Side-chain changes in a minibinder for ribosomal protein bS16

The target is the bacterial small ribosomal subunit protein bS16.

Target sequence: MTMIRMTRMGRKKKPFYRIVVTDSRKRRDGGWIEAIGHYNPVSENKELTLDEERLNYWLSVGAQMSPTVKRLAGKK

Starting binder sequence: GEEELRREVEEVERALERLIRGQLKYEEEKGQPPSAMFRVKIIIMANFIERALRASPDELEDLLQLLKDFFELMKEAVRRSQ

Structure prediction before any mutation:
């Protein structure tokens, strides 16, 4: 099962986040399938970058959202 | 205090639920497919909420600020889309 997740990078006071596609069946060996974006909350512009074509591809092939995402969106 | 910070996280979560569900309903009523960028923003907020729910008191204040900052970005995105 593939999932779209966010992984935290950077330092304690300078967090940086990467939006990644992971295989939830894989062990925790640090493997993501693809990085499709990032979010830098400490930059001047709070930079959010996303490769929309790659996002749409992964969604089209059934990449899952977390239960929290489903709850926030009001989906089962 | 820690209890006040956790209450603020819950308040942000409730406001976020209203914002997300309202935008998704708006898009559905207009016959628009869900924006990929908006779905990513939902993923990001969900991740911040998940981290805040498990956070120690030392981390919670910083995470709450991240939540609030990103929620403002989401409100602006919704405003621009309508």
């Amino acid at each position: 099962m593939t999932m779209i997740r966010m992984t935290r990078m950077g330092r304690k006071k300078k967090p940086f986040y990467r939006i990644v596609v992971t295989d939830s069946r894989k062990r925790r060996d640090g493997g993501w399938i693809e990085a499709i974006g990032h979010y830098n909350p400490v930059s001047e512009n709070k930079e959010l970058t996303l490769d929309e074509e790659r996002l749409n591809y992964w969604l089209s092939v059934g990449a899952q959202m977390s239960p929290t995402v489903k709850r926030l969106a009001g989906k089962k | 205090g820690e209890e006040e910070l956790r209450r603020e996280v819950e308040e942000v979560e409730r406001a976020l639920e209203r914002l997300i569900r309202g935008q998704l309903k708006y898009e559905e009523e207009k016959g628009q497919p869900p924006s990929a960028m908006f779905r990513v923003k939902i993923i990001i907020m969900a991740n911040f909420i998940e981290r805040a729910l498990r956070a120690s008191p030392d981390e919670l204040e910083d995470l709450l600020q991240l939540l609030k900052d990103f929620f403002e970005l989401m409100k602006e995105a919704v405003r621009r889309s309508q």

All structures, and all judgments of whether a change helps, harms or preserves binding, are computed rather than measured.

Mutant 1. Ala46Leu is predicted to bind worse than the starting design, which serves as the baseline. In the binder's second helix, Ala46 fits against target Thr68 and Val69. With leucine, no reliable bound arrangement emerges, suggesting that the space suits a methyl group but little more. Alanine stays.

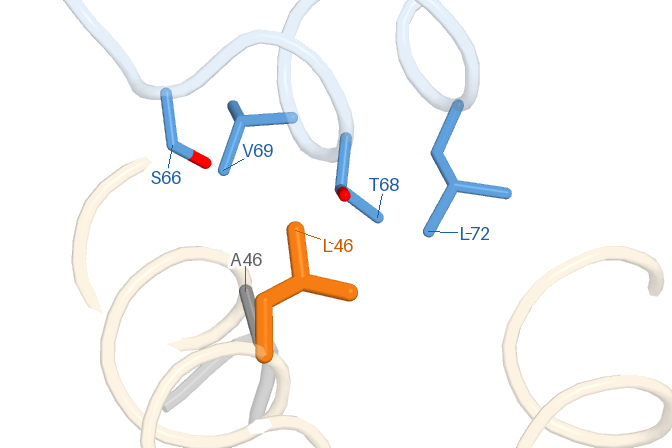
Ala46Leu near target Ser66, Thr68, Val69 and Leu72, with the old side chain in gray, the new one in orange and target residues in blue. Throughout, dashed lines are the polar contacts of just the one model drawn; some don't hold up in repeat predictions, and the text doesn't count them.

Mutant 2. When Ile44Trp is modeled, the complex is destabilized. Ile44, also in helix 2, lies against target Met6 and Leu48, whereas the tryptophan mutant cannot be placed with confidence. Both side chains are hydrophobic, so the likely difficulty is the size and rigidity of the indole ring. The baseline is unchanged.

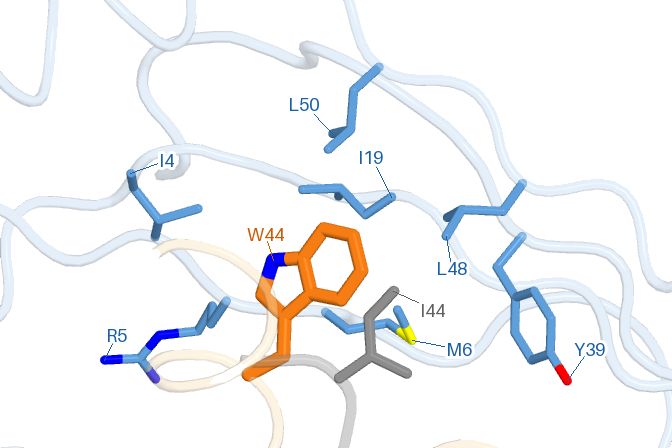
Ile44Trp among target residues including Met6, Ile19, Tyr39 and Leu48.

Mutant 3. Following Asp69Tyr, predicted binding is reduced. Asp69 in the binder's third helix touches target Lys46 and forms a salt bridge with it. Tyrosine is larger and uncharged, and the mutant's position on the target is uncertain. Loss of the charge pair is a plausible cause, and aspartate is retained.

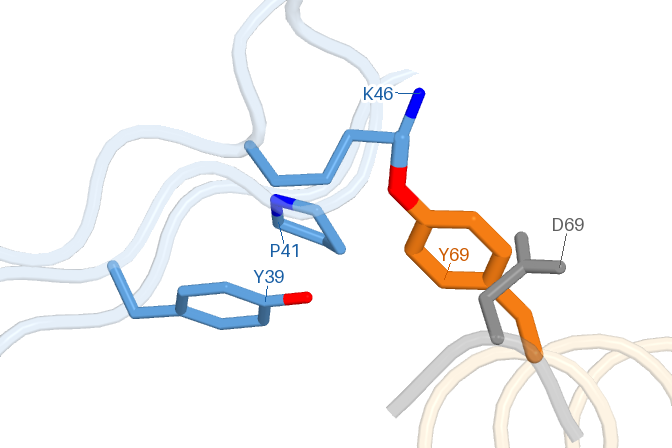
Asp69Tyr with target Tyr39, Pro41 and Lys46.

Mutant 4. For Ile44Tyr, the computed verdict is worse. Isoleucine's contacts with target Met6 and Leu48 again give way to a poorly defined complex. Taken with the tryptophan result, this suggests that the patch on the target's strands accommodates a branched aliphatic group better than an aromatic ring. Ile44 remains.

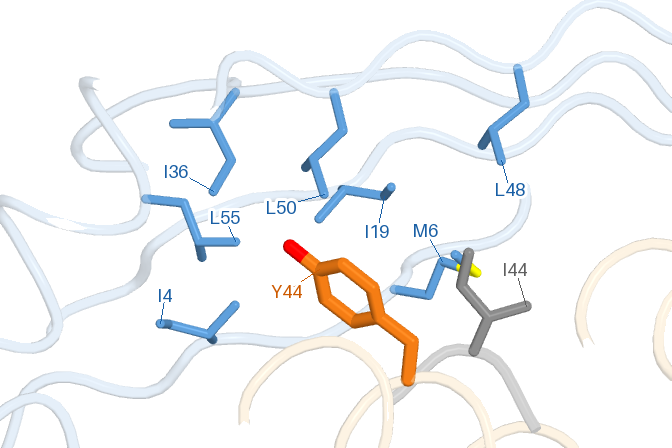
Ile44Tyr among target residues including Ile4, Met6, Ile19 and Leu48.

Mutant 5. Modeling Asn47Ser gives a more stable complex. Asn47 in helix 2 touches target Met6 and hydrogen-bonds to its backbone. Serine keeps the contact without the bond, while binder Arg51 now bonds to the Met6 backbone and binder Arg39 reaches target Met65. The smaller side chain may make room for Arg51, one helical turn away, to take over the polar role. This mutant becomes the baseline.

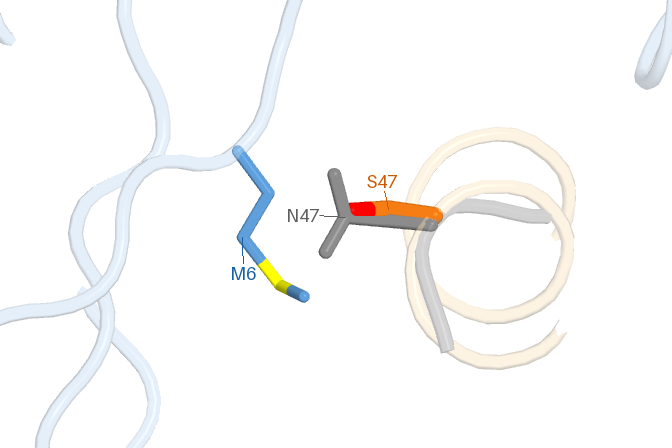
Asn47Ser beside target Met6.

Mutant 6. Following Phe48Met, predicted binding falls sharply. From helix 2, Phe48 nestles against target Met6, Tyr17 and Tyr39, but the methionine mutant has no dependable placement. A flexible chain is probably a poor substitute for a broad, flat ring beside these tyrosines. Phenylalanine stays.

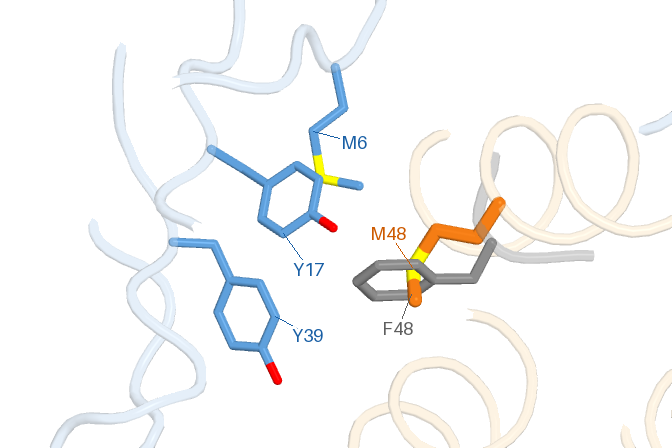
Phe48Met with target Met6, Tyr17 and Tyr39.

Mutant 7. For Arg39Ile, the prediction is far better binding. Arg39 in helix 2 lies along target Leu59 and Met65, whereas isoleucine settles against target Leu55. Binder Leu73 also gains contact with target Lys46, although binder Ala36, Met37 and Ile42 draw away from target Leu55, Leu50 and Val69, respectively. The benefit plausibly comes from replacing a charge with a hydrocarbon on a nonpolar surface. Ile39 joins Ser47 in the baseline.

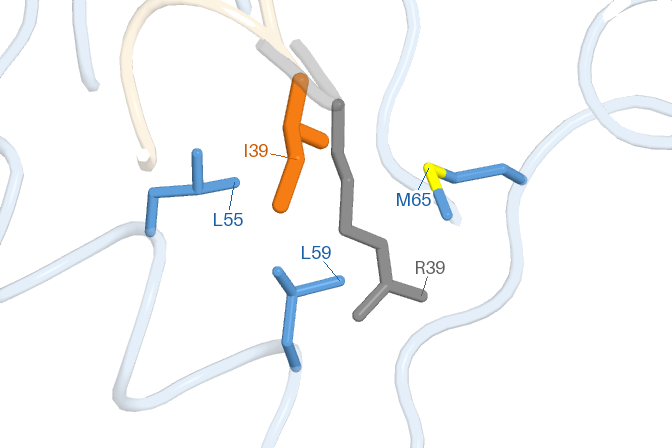
Arg39Ile with target Leu55, Leu59 and Met65.

Mutant 8. When Arg51Leu is modeled, the complex is strongly destabilized. Arg51 in helix 2 donates the hydrogen bond to the backbone of target Met6 that appeared with Ser47. A leucine side chain cannot do so, which may explain why no convincing bound structure is obtained. Arginine is retained.

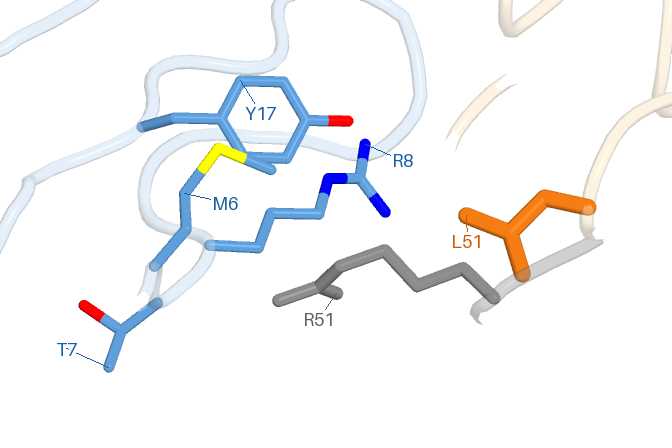
Arg51Leu, overlaid on the baseline's pose, with target Met6, Thr7, Arg8 and Tyr17.

Mutant 9. Following Glu13Asp, predicted binding is essentially unaltered. Either acid at this site in helix 1 forms a salt bridge with target Arg71, so the shorter reach appears sufficient. Binder Arg21 loses its hydrogen bond to the backbone of target Leu72, and binder Ile49 loses contact with the same residue, at no evident cost. The baseline keeps Glu13.

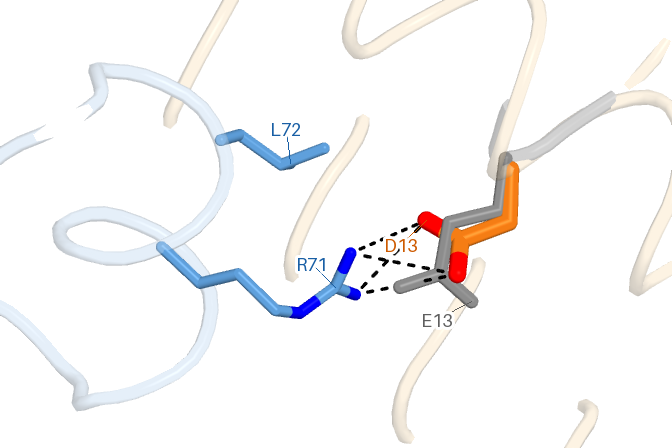
Glu13Asp with target Arg71 and Leu72.

Mutant 10. For Ile20Val, the computed verdict is little difference. Ile20 in helix 1 rests on target Leu72, while the shorter valine only grazes Leu72 and Ala73. Binder Glu17 and Ile49 also lose contact with Leu72, but binder Ile42 closes on target Val69. The site seems to tolerate slight trimming, though with no gain the change is not carried forward.

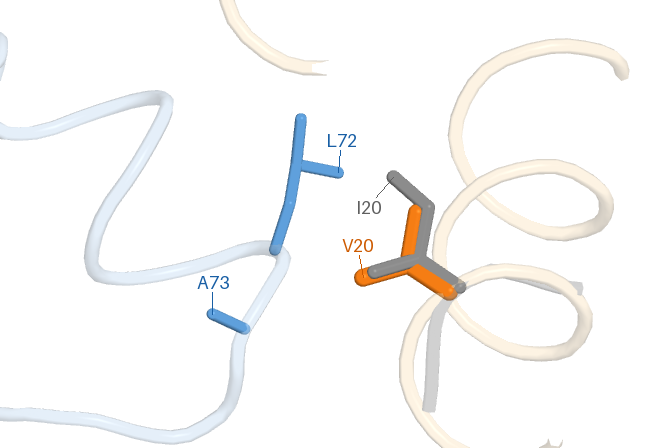
Ile20Val with target Leu72 and Ala73.

Mutant 11. Modeling Ile39Lys gives a much less stable complex. Isoleucine sits against target Leu55, whereas lysine merely brushes target Leu59. Lysine and arginine both fare far worse here than isoleucine, supporting the inference that this face of the target helix prefers a nonpolar partner to a long, positively charged one. Ile39 stays.

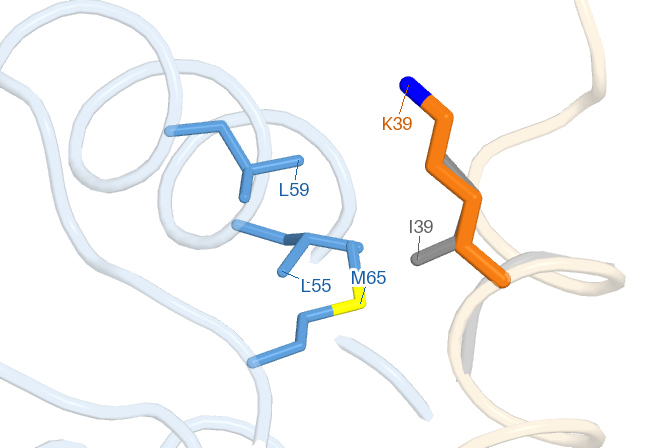
Ile39Lys with target Leu55, Leu59 and Met65.

Mutant 12. Following Ala36Gln, predicted binding is greatly reduced. In the baseline, Ala36 lies early in helix 2, against target Glu52. The glutamine mutant cannot be positioned reliably, perhaps because its longer polar side chain prevents the binder and target helices from approaching closely. Alanine is kept.

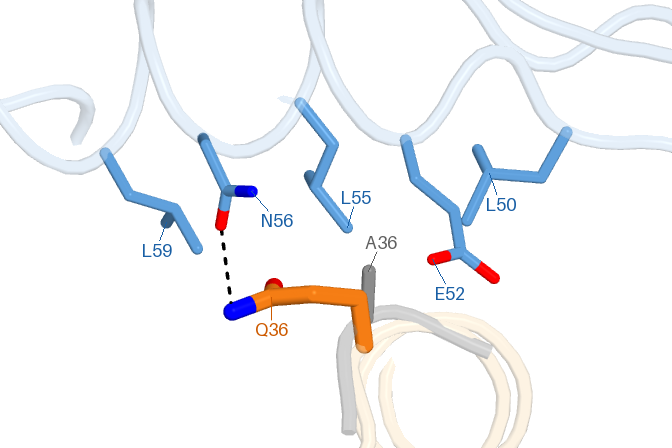
Ala36Gln with target Leu50, Glu52, Leu55, Asn56 and Leu59.

Mutant 13. Phe48Met, now in the baseline containing Ile39, is again predicted to be far worse. This time there is a structure to interpret: methionine touches target Tyr39 but gives up Met6 and Tyr17. Binder Arg51 loses its bond to the Met6 backbone and lies against target Arg8, bringing like charges together. Binder Ile44 gains contact with target Tyr39, but binder Ile39 and Phe70 part from target Leu55 and Leu48, respectively. The ring thus appears to help position the wider interface, and it is retained.

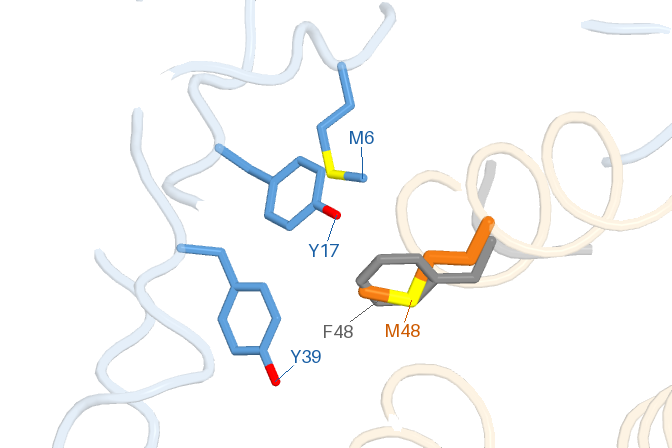
Phe48Met in the Ile39 background, with target Met6, Tyr17 and Tyr39.

Mutant 14. When Phe48Tyr is modeled, the complex is markedly destabilized. Tyrosine preserves the contacts with target Met6, Tyr17 and Tyr39, and binder Ala36, Ile43 and Ile44 gain contacts with target Leu55, Arg5 and Tyr39, respectively. However, binder Arg51 again loses its bond to the Met6 backbone. That loss, or the cost of burying a hydroxyl, may contribute, but the contacts do not fully explain so large a drop. Phe48 remains.

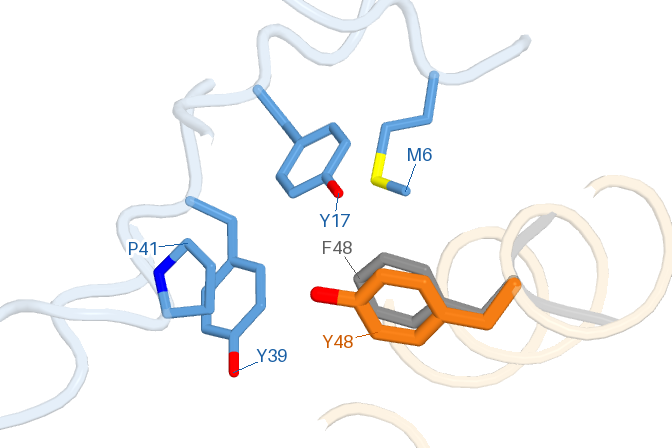
Phe48Tyr with target Met6, Tyr17, Tyr39 and Pro41.

Mutant 15. Following Ile20Trp, expected binding is far weaker. Isoleucine contacts target Leu72, while the tryptophan mutant yields no trustworthy complex. Since valine is tolerated, the likely problem is excess bulk where helix 1 meets the target. The baseline is unchanged.

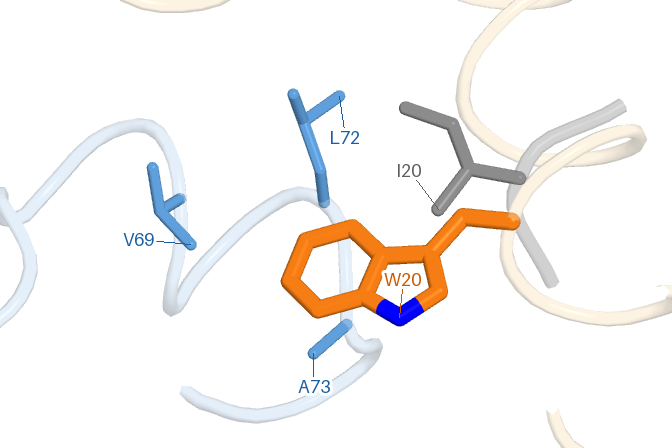
Ile20Trp with target Val69, Leu72 and Ala73.

Mutant 16. For Glu10Asp, the prediction is no appreciable difference. Neither side chain at this position in helix 1 makes a lasting contact with the target. A neutral result is reasonable for a change that preserves charge away from the interface. Glu10 stays.

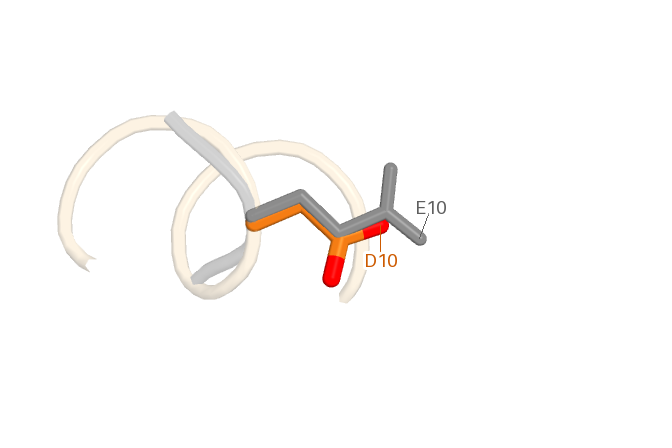
Glu10Asp, with no target residue near enough to be drawn.

Mutant 17. When Ile42Thr is modeled, the stability of the complex is largely unaffected. Both side chains only skim target Val69 from helix 2, which may be why the added polarity is tolerated. Binder Arg21 and Ile49 lose contact with target Gly74 and Leu72, respectively, without a clear penalty. The baseline keeps isoleucine.

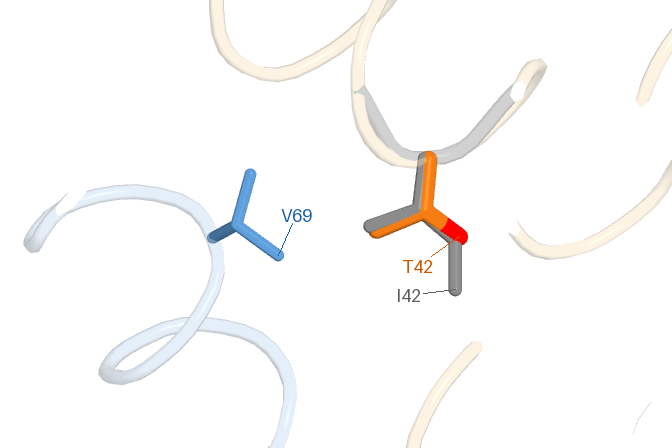
Ile42Thr beside target Val69.

Mutant 18. Following Glu17Pro, predicted binding is enhanced. Proline touches target Leu72 from helix 1, as glutamate does in the baseline, and binder Ile49 loses its contact with Leu72. These contacts do not explain the gain. Proline lacks a backbone amide hydrogen and usually disturbs helices, so the result should not be generalized. Pro17 enters the baseline.

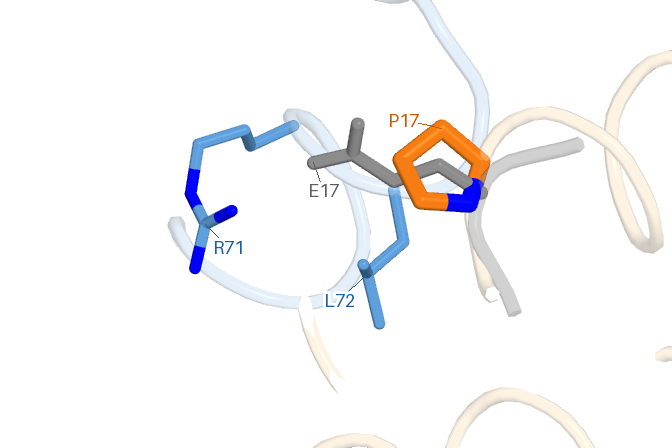
Glu17Pro with target Arg71 and Leu72.

Mutant 19. For Glu50Leu, the computed verdict is far worse. Glu50 in helix 2 hydrogen-bonds to target Ser66 and Thr68 and rests against the latter. With leucine, the binder's placement becomes doubtful, probably because a hydrocarbon cannot accept those bonds. Glutamate is retained.

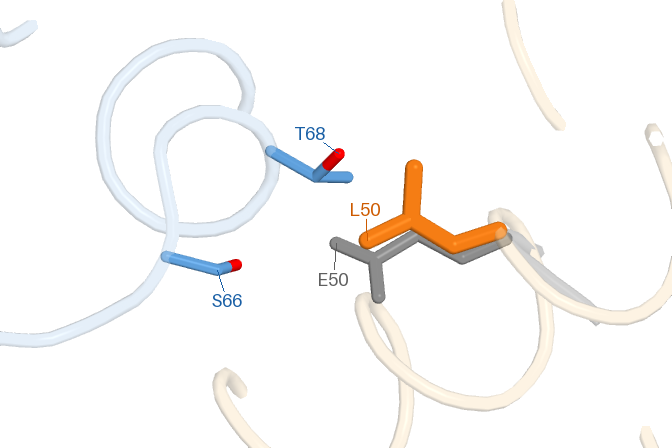
Glu50Leu, overlaid on the baseline's pose, with target Ser66 and Thr68.

The best design overall combines Asn47Ser, Arg39Ile and Glu17Pro. It is predicted to bind far better than the starting design, and its interface is modeled with confidence.

Final binder sequence: GEEELRREVEEVERALPRLIRGQLKYEEEKGQPPSAMFIVKIIIMASFIERALRASPDELEDLLQLLKDFFELMKEAVRRSQ

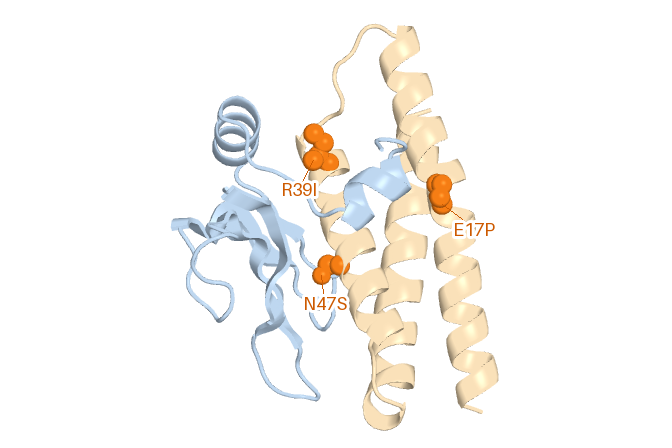
The final complex, with the target in pale blue, the binder in pale orange and the changed side chains Pro17, Ile39 and Ser47 as orange spheres.

The predictions favor a binder whose second helix presents closely fitted nonpolar side chains to bS16. Position 39 does best with isoleucine against target Leu55 and Leu59, position 44 with isoleucine against target Met6, Ile19 and Leu48, and position 48 with phenylalanine against target Met6, Tyr17 and Tyr39. Small residues are favored alongside them: alanine at 36 and 46, and serine at 47.

Around this core, the predictions favor polar partners: binder Glu50 for target Ser66 and Thr68, binder Arg51 for the backbone of target Met6, and binder Asp69 for target Lys46. In helix 1, either acid serves at position 13 and either isoleucine or valine at 20, while proline is preferred to glutamate at 17 for reasons that remain unclear. The changes to avoid, as modeled, are added bulk at binder positions 20, 36, 44 and 46, positive charge at 39, methionine or tyrosine at 48, and hydrophobic replacements for the charged side chains at 50, 51 and 69.